Helical minibinder variants against a fibronectin type-III domain

This site on a fibronectin type-III domain-containing protein from Aculeata asks a binder to handle several kinds of chemistry at once. Its strands expose nonpolar side chains beside backbone groups that can form hydrogen bonds, while the flanking loops carry both positive and negative charges. A helical binder has to cover the nonpolar surface without burying polar groups unpartnered. All structures and binding effects described here are predicted by computation, not measured.

Target sequence: MGGGGSVQMPTGKPIITSAHNTSATSIYLAWKAPSPDTIHGEFLGYRIGYKPRDKPHMEEKEVYIRNPAIDNHTIRNLQTYTQYLVSLQVFNPEGHGPATTISVMTDEGEVVPFNHPIPGIRPLT

Starting minibinder, 73 residues: MSEKEEMKKEIKRVVKIGKRLMKSKRGKDDVEQFEKQAEENEDNLIMQRILLQQLRLIVRQFKRRIRREALAQ

Co-folded model of the target and the binder:
């Protein structure tokens, strides 16, 4: 028999509609849900994962949004002037669907004196 | 030329500017990541617009940093 068809993780991805920094330490993300036919169970909400692109071995930080009606979120307390890999996926009781990913750059923070180098910018000698 | 083709041309133009302006490996890698994501999302016009906006902002930020360093001498 075709067993297991009713027990399945989501197969659809959220559709990102907006992604940008809102400060030197925050990123705004907005999206649409995937087709209801791709949830394959009770639609519980969204998982957002994020980490600096230049630290690939760092564990992703997670935000769980346990309300499927929510379609935007601001990630806070980020490092300044840092490119973040951001992933977004739906989940049901069986687990997470596939992630939609995007990179977003935070704005630069307070500019320090030139004799204190900023990562990724060549110091004055 | 279609809107999609115009978007792809504009992204390539801004990427070229960014790679020319960014002298550090990190700066070039930042631009290249946005280029890679644009290539992976060629058929998604909304994603293309988001990525172009990111590219334009990072180029403007870098130009401001260069200008500040020059004025501080």

The binder meets the site with helices 2 and 3. Every mutation is in the binder, and each mutant is built from and compared with the template, meaning the best design so far.

The first mutant changes Arg26 to Ile in helix 2, with Ile58 to Glu and Glu69 to Asp in helix 3. Predicted binding is much weaker, so the starting design remains the template. Ile26 loses the arginine's hydrogen bond to the backbone of target Tyr81, and Glu58 puts a carboxylate against target Met105, where isoleucine offers a nonpolar partner. Either could be costly. Position 69 only grazes the target in both forms.

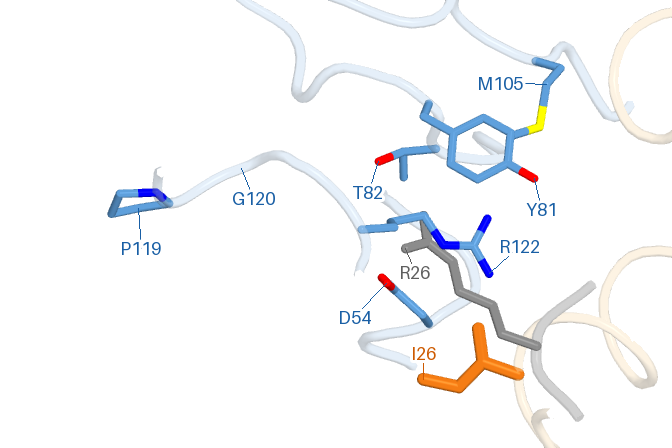
Arg26 to Ile, with the old side chain gray, the new one orange, and target residues including Asp54, Tyr81 and Gly120 blue. Here and below, any dashes link polar atoms that lie close in one sampled model; the discussion ignores those that don't recur across predictions.

With Arg26 to Val, Asp30 to Asn and Ala72 to Gly, predicted affinity decreases and the template stays. Val26 also lacks the bond to target Tyr81. Further along helix 2, Asn30 keeps hydrogen bonding to target Gln83 but replaces the salt bridge to target Arg53 with a neutral hydrogen bond. Gly72, at the end of helix 3, loses most of its contact with target Phe114. These losses cannot be weighed separately.

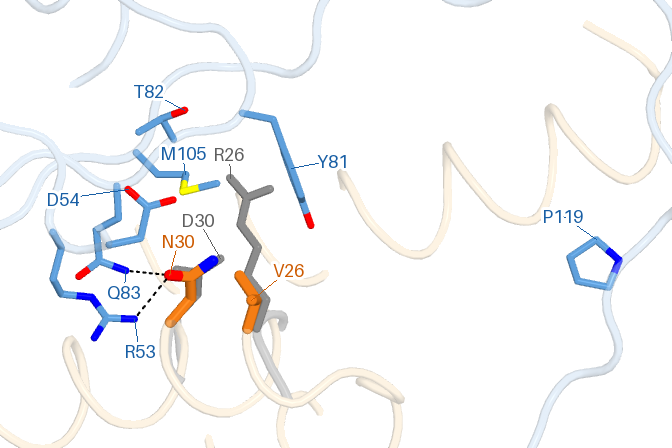
Asp30 to Asn and Arg26 to Val, near target Arg53, Asp54, Tyr81 and Gln83.

Arg65 to His, late in helix 3, is predicted to bind better and becomes the template. Arginine lies against target Ile118 and Ile121, whereas histidine keeps only the latter contact. Binder Arg64 gains a salt bridge to target Glu108, so the benefit may be indirect, as the histidine's own contacts do not explain it.

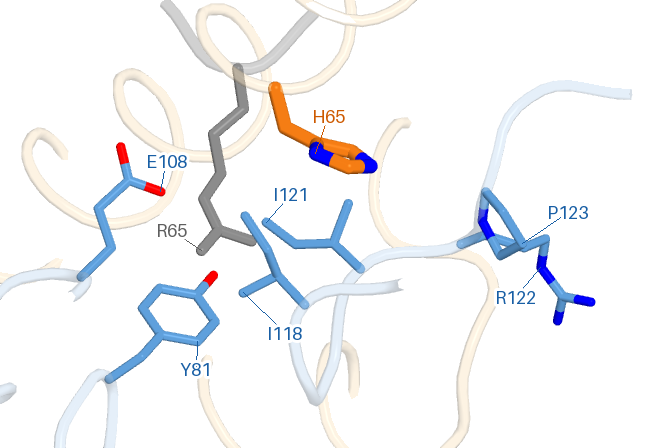
Arg65 to His, near target Glu108, Ile118 and Ile121.

Combining Arg68 to Val, Glu69 to Tyr and Ala72 to Trp makes computed binding go down, and none is kept. At this end of helix 3, Tyr69 reaches target Ile118 and Ile121, and Trp72 meets target Arg122 and Leu124. Val68 still touches target Val111 but cannot form the salt bridge to target Glu108. Added aromatic contact with the target's tail apparently fails to offset what is lost.

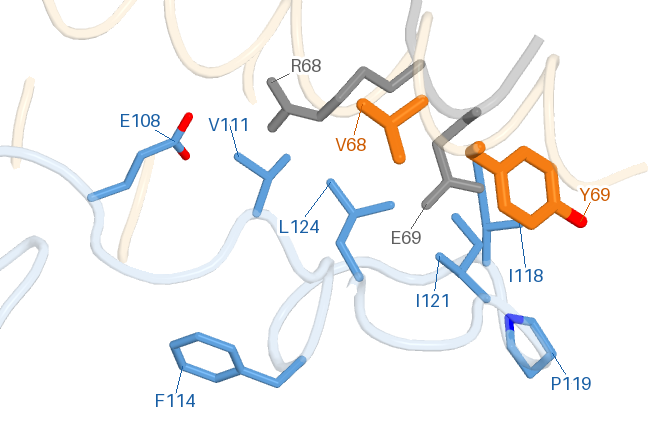
Glu69 to Tyr and Arg68 to Val, near target Glu108, Val111, Ile118 and Ile121.

A mutant with Arg26 to Met, Leu51 to Tyr and Arg68 to Met comes out far behind in the prediction and is dropped. The methionines give up salt bridges to target Asp54 and Glu108, along with the hydrogen bond to target Tyr81. Tyr51 in helix 3 still rests on target Ile102, though with a larger, more polar group. Lost charge pairing and a poorer fit are both plausible causes.

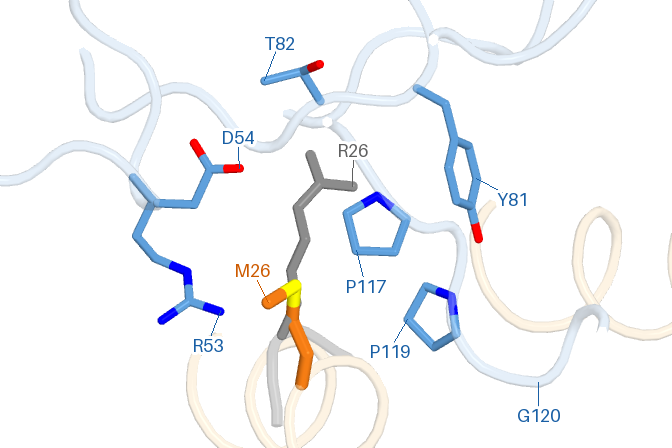
Arg26 to Met, near target Asp54, Tyr81, Pro117 and Pro119.

For Asp30 to Ser, Gln54 to Phe and Arg68 to Tyr, predicted affinity decreases sharply, leaving the template unchanged. The mutant cannot be placed reliably on the target, so its contacts are unknown. It removes the charges that pair with target Arg53 and Glu108, as well as the amide in mid-helix 3 that hydrogen bonds to the backbone of target Met105.

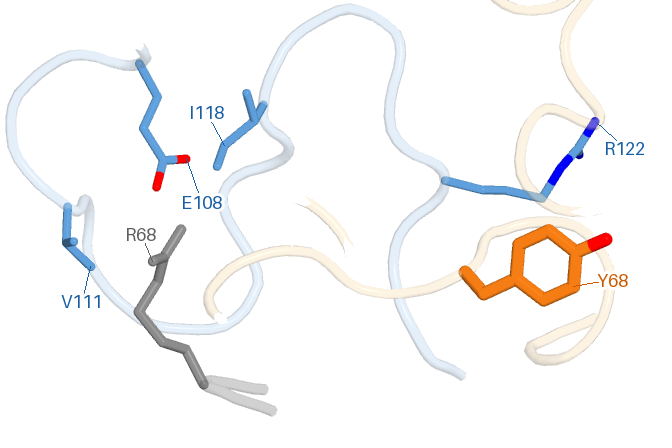
Arg68 to Tyr, laid onto the template's pose near target Glu108 and Val111.

Gln33 to Glu, Gln54 to Asn and Ile58 to Leu together make predicted binding stronger, and all three enter the template. The shorter Asn54 keeps the contacts with target Val104 and the Met105 backbone, and adds a hydrogen bond to the backbone of target Ala19, linking two strands. Glu33 in helix 2 keeps its neighbors while placing negative charge beside target Arg53. Leu58 still covers target Met105. The new bond is an attractive explanation, but no mutation is isolated here.

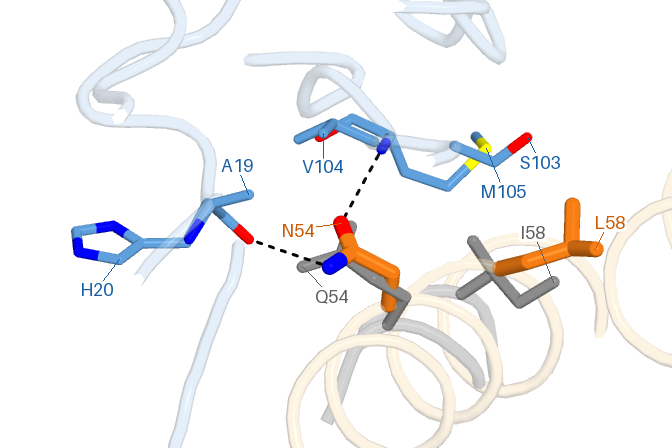
Gln54 to Asn and Ile58 to Leu, near target Ala19, Val104 and Met105.

The combination of Arg26 to Met, Phe34 to Lys and Arg64 to Met is predicted to bind much worse and is set aside. No dependable arrangement of the complex emerges. In the template, Phe34 of helix 2 spans target Gln83, Ser103 and Met105, a surface that charged lysine probably suits poorly. The salt bridge from binder Arg26 to target Asp54 also becomes impossible, while binder Arg64 has no persistent contact to lose.

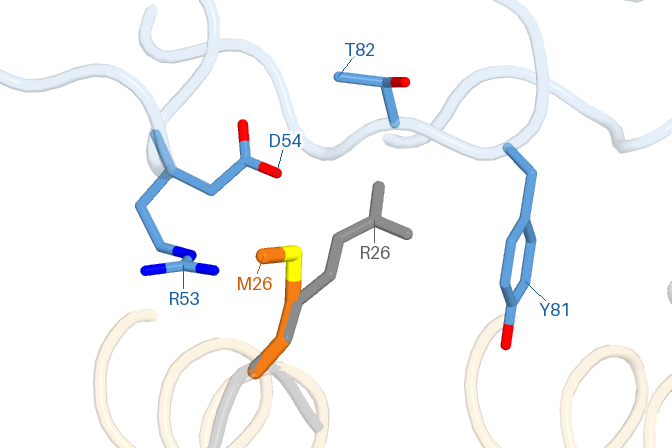
Arg26 to Met, laid onto the template's pose near target Arg53, Asp54 and Tyr81.

Changing His65 to Arg leaves predicted affinity about the same, and the template keeps histidine. Here the histidine makes no lasting contact, and arginine only brushes target Tyr81 and Glu108. The earlier advantage of histidine therefore seems to depend on the surrounding sequence.

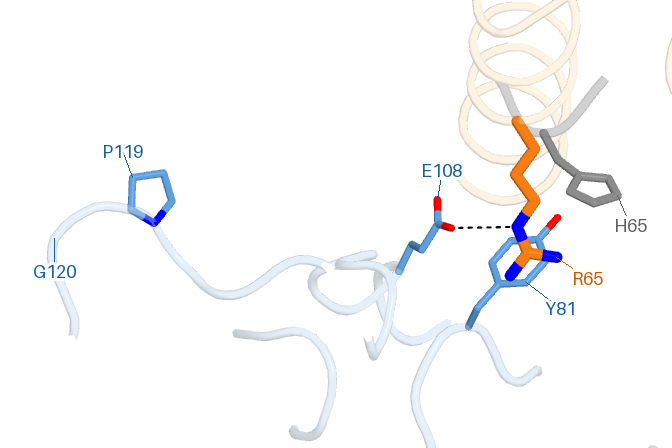
His65 to Arg, near target Tyr81 and Glu108.

Glu69 to Ala comes out level in the prediction and is not adopted. Neither side chain engages the target consistently, which probably explains why removing the charge matters so little.

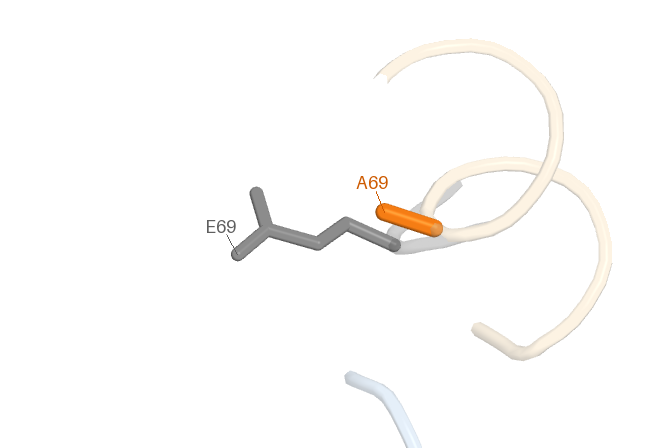
Glu69 to Ala, with no target residue close enough to be drawn.

With Asp30 to Gly, Leu57 to Ile and Arg60 to Tyr, computed binding goes down steeply and the template stands. The backbone of Gly30 still bonds to target Gln83, but the side-chain bonds to that residue and target Arg53 disappear. Glycine may also loosen helix 2, and binder Arg26 does lose its bond to target Tyr81. In helix 3, Ile57 stays on target Met105 and position 60 remains unengaged. The contacts point toward position 30 without proving it responsible.

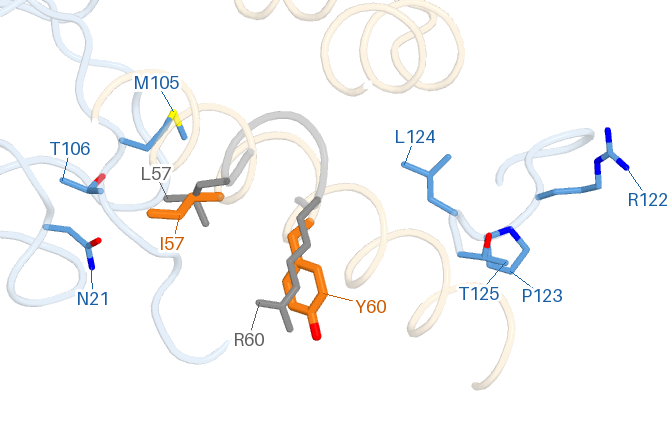
Leu57 to Ile and Arg60 to Tyr, near target Asn21, Met105 and Thr106.

Arg26 to Lys has little effect on predicted binding, so arginine stays. Lysine lacks the salt bridge to target Asp54 and the bond to target Tyr81, though its backbone bonds to target Arg53. Those arginine contacts thus appear dispensable, at least when positive charge remains, which cautions against blaming the earlier losses on them alone.

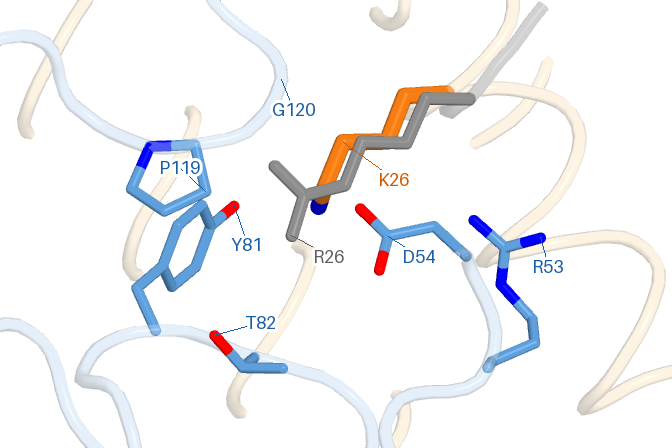
Arg26 to Lys, near target Arg53, Asp54 and Tyr81.

Asp30 to Trp, Gln61 to Leu and His65 to Arg roughly tie with the template in the prediction and are not carried forward. Trp30 gives up the salt bridge but spreads across target Arg53, Tyr81, Thr82, Gln83 and Met105, while binder Glu33 takes over the pairing with target Arg53. In helix 3, Leu61 trades a hydrogen bond to the backbone of target Glu108 for close contact, and Arg65 pairs with that residue's charge. Gains and losses may cancel.

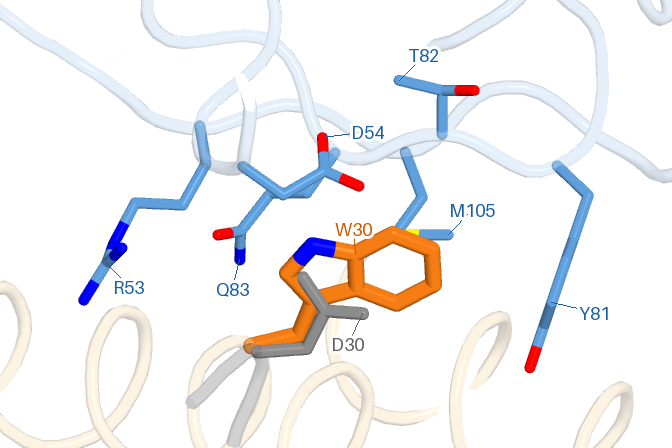
Asp30 to Trp, near target Arg53, Tyr81, Gln83 and Met105.

With Gln61 to Ile, Phe62 to Gln and His65 to Arg, predicted affinity increases, and this mutant becomes the template. Ile61 loses the glutamine's hydrogen bond but fits against target Tyr81, Asp107 and Glu108. Arg65 leans on target Tyr81, which Gln62 only skims. Elsewhere on helix 3, Ile50, Gln53 and Leu57 gain contacts with target Ile16, His20 and Asp107 respectively, suggesting a better-seated helix. Since His65 to Arg is neutral alone, the gain probably needs the change at 61, 62 or both.

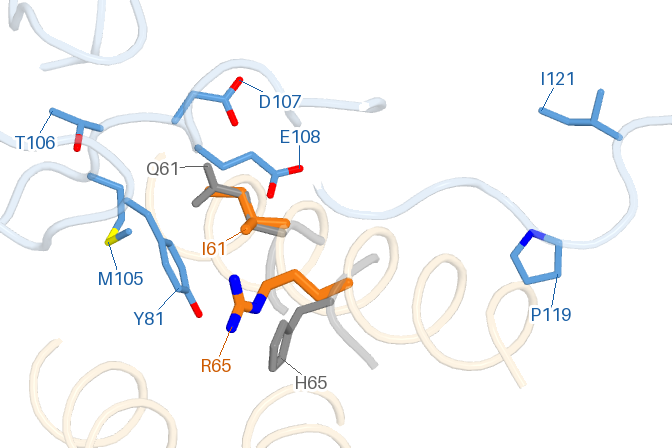
Gln61 to Ile and His65 to Arg, near target Tyr81, Asp107 and Glu108.

Glu33 to Lys, Leu57 to Asn and Arg65 to Glu give far weaker predicted binding and are discarded. Lys33 brings positive charge beside target Arg53 and loses touch with target Leu85. Asn57 withdraws from target Met105 and Asp107, and Glu65 leaves target Tyr81 while adding negative charge near an acidic loop. Repulsion and lost nonpolar cover could both contribute.

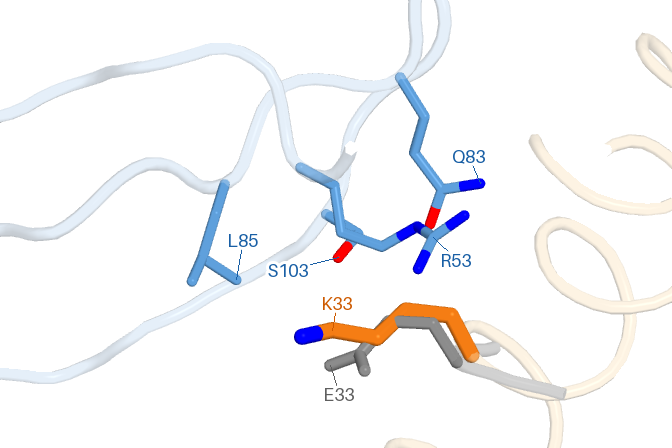
Glu33 to Lys, near target Arg53, Gln83 and Leu85.

After Asp30 to Tyr, computed binding is essentially unchanged, and aspartate is retained. Tyrosine forfeits the salt bridge to target Arg53 but lies across that residue and target Thr82 and Met105, hydrogen bonding to target Asp54 and Gln83. As with tryptophan, broad aromatic contact seems able to substitute for the charge pair.

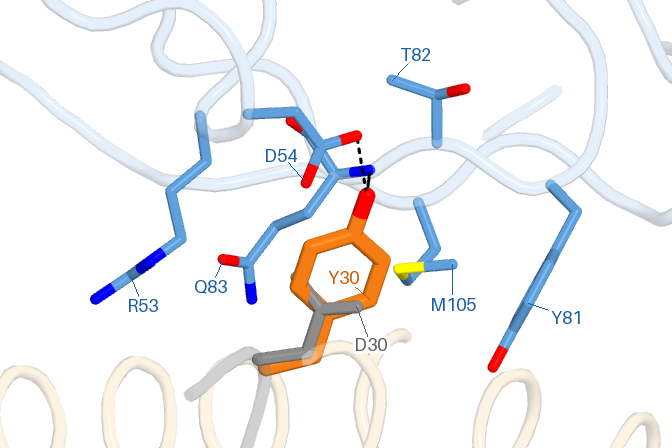
Asp30 to Tyr, near target Arg53, Asp54, Gln83 and Met105.

Ile50 to Phe, Leu51 to Ile and Leu58 to Phe come out behind in the prediction, and the template holds. Phe50 covers the same stretch, target Ile16 through Ala19, and both it and Ile51 still meet target Ile102. Phe58 reaches target Tyr81 as well as Met105. However, binder Ile46 and Gln53 lose contact with target Thr17 and His20, suggesting that the altered bulk and branching shift helix 3.

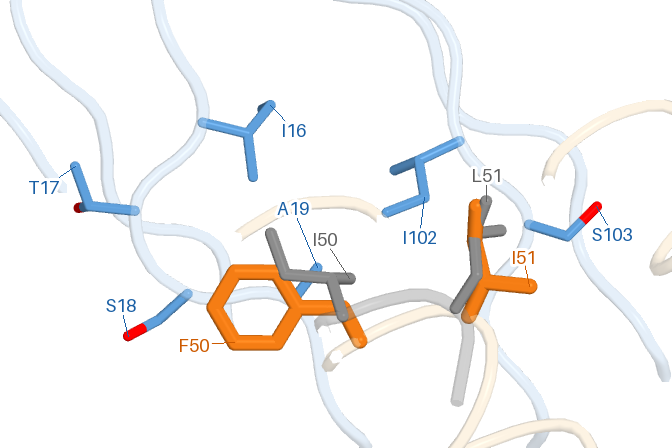
Ile50 to Phe and Leu51 to Ile, near target Ile16, Thr17, Ala19 and Ile102.

The best design overall carries Gln33 to Glu, Gln54 to Asn, Ile58 to Leu, Gln61 to Ile and Phe62 to Gln, with position 65 back at its original arginine. It is predicted to bind far better than the start, and its interface is modelled with confidence.

Final sequence: MSEKEEMKKEIKRVVKIGKRLMKSKRGKDDVEEFEKQAEENEDNLIMQRILLQNLRLLVRIQKRRIRREALAQ

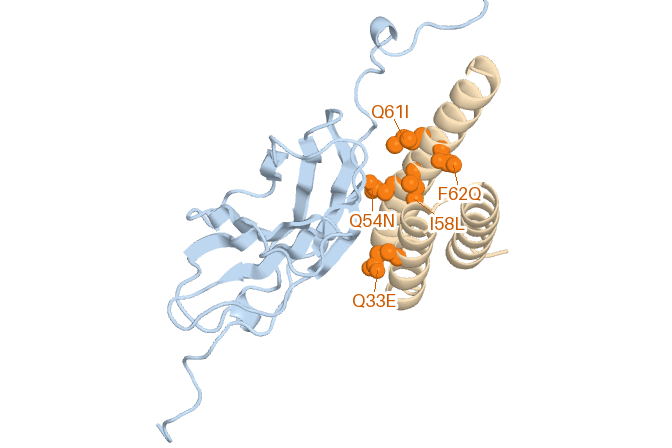
The whole final complex, with the target pale blue, the binder pale orange and side chains that differ from the start as orange spheres.

The predictions favor a binder that lays aliphatic side chains along the target's strands: Ile46 and Ile50 around target Thr17, Met47 and Leu51 on target Ile102, and Leu57 and Leu58 on target Met105. Binder Phe34 adds aromatic cover, and Ile61 extends the contact toward target Tyr81. Amides suit the exposed backbone, with binder Gln37 bonding to target Ser103 and binder Asn54 to target Ala19 and Met105.

At the edges, the favored binder places Asp30 and Glu33 beside target Arg53, arginine or lysine at 26, and Arg64 and Arg68 by the target's acidic Asp107 and Glu108 loop. Binder position 30 also accepts a large aromatic, 65 takes histidine or arginine, and 69 can lose its charge. The predictions discourage charged or polar replacements at binder positions 34, 57 and 58, aromatics at 50, 51, 54 and 58, small neutral residues at 30, lysine at 33, and uncharged residues at 26 and 68. Each of these warnings comes from mutants with several mutations, so it applies most firmly to those combinations.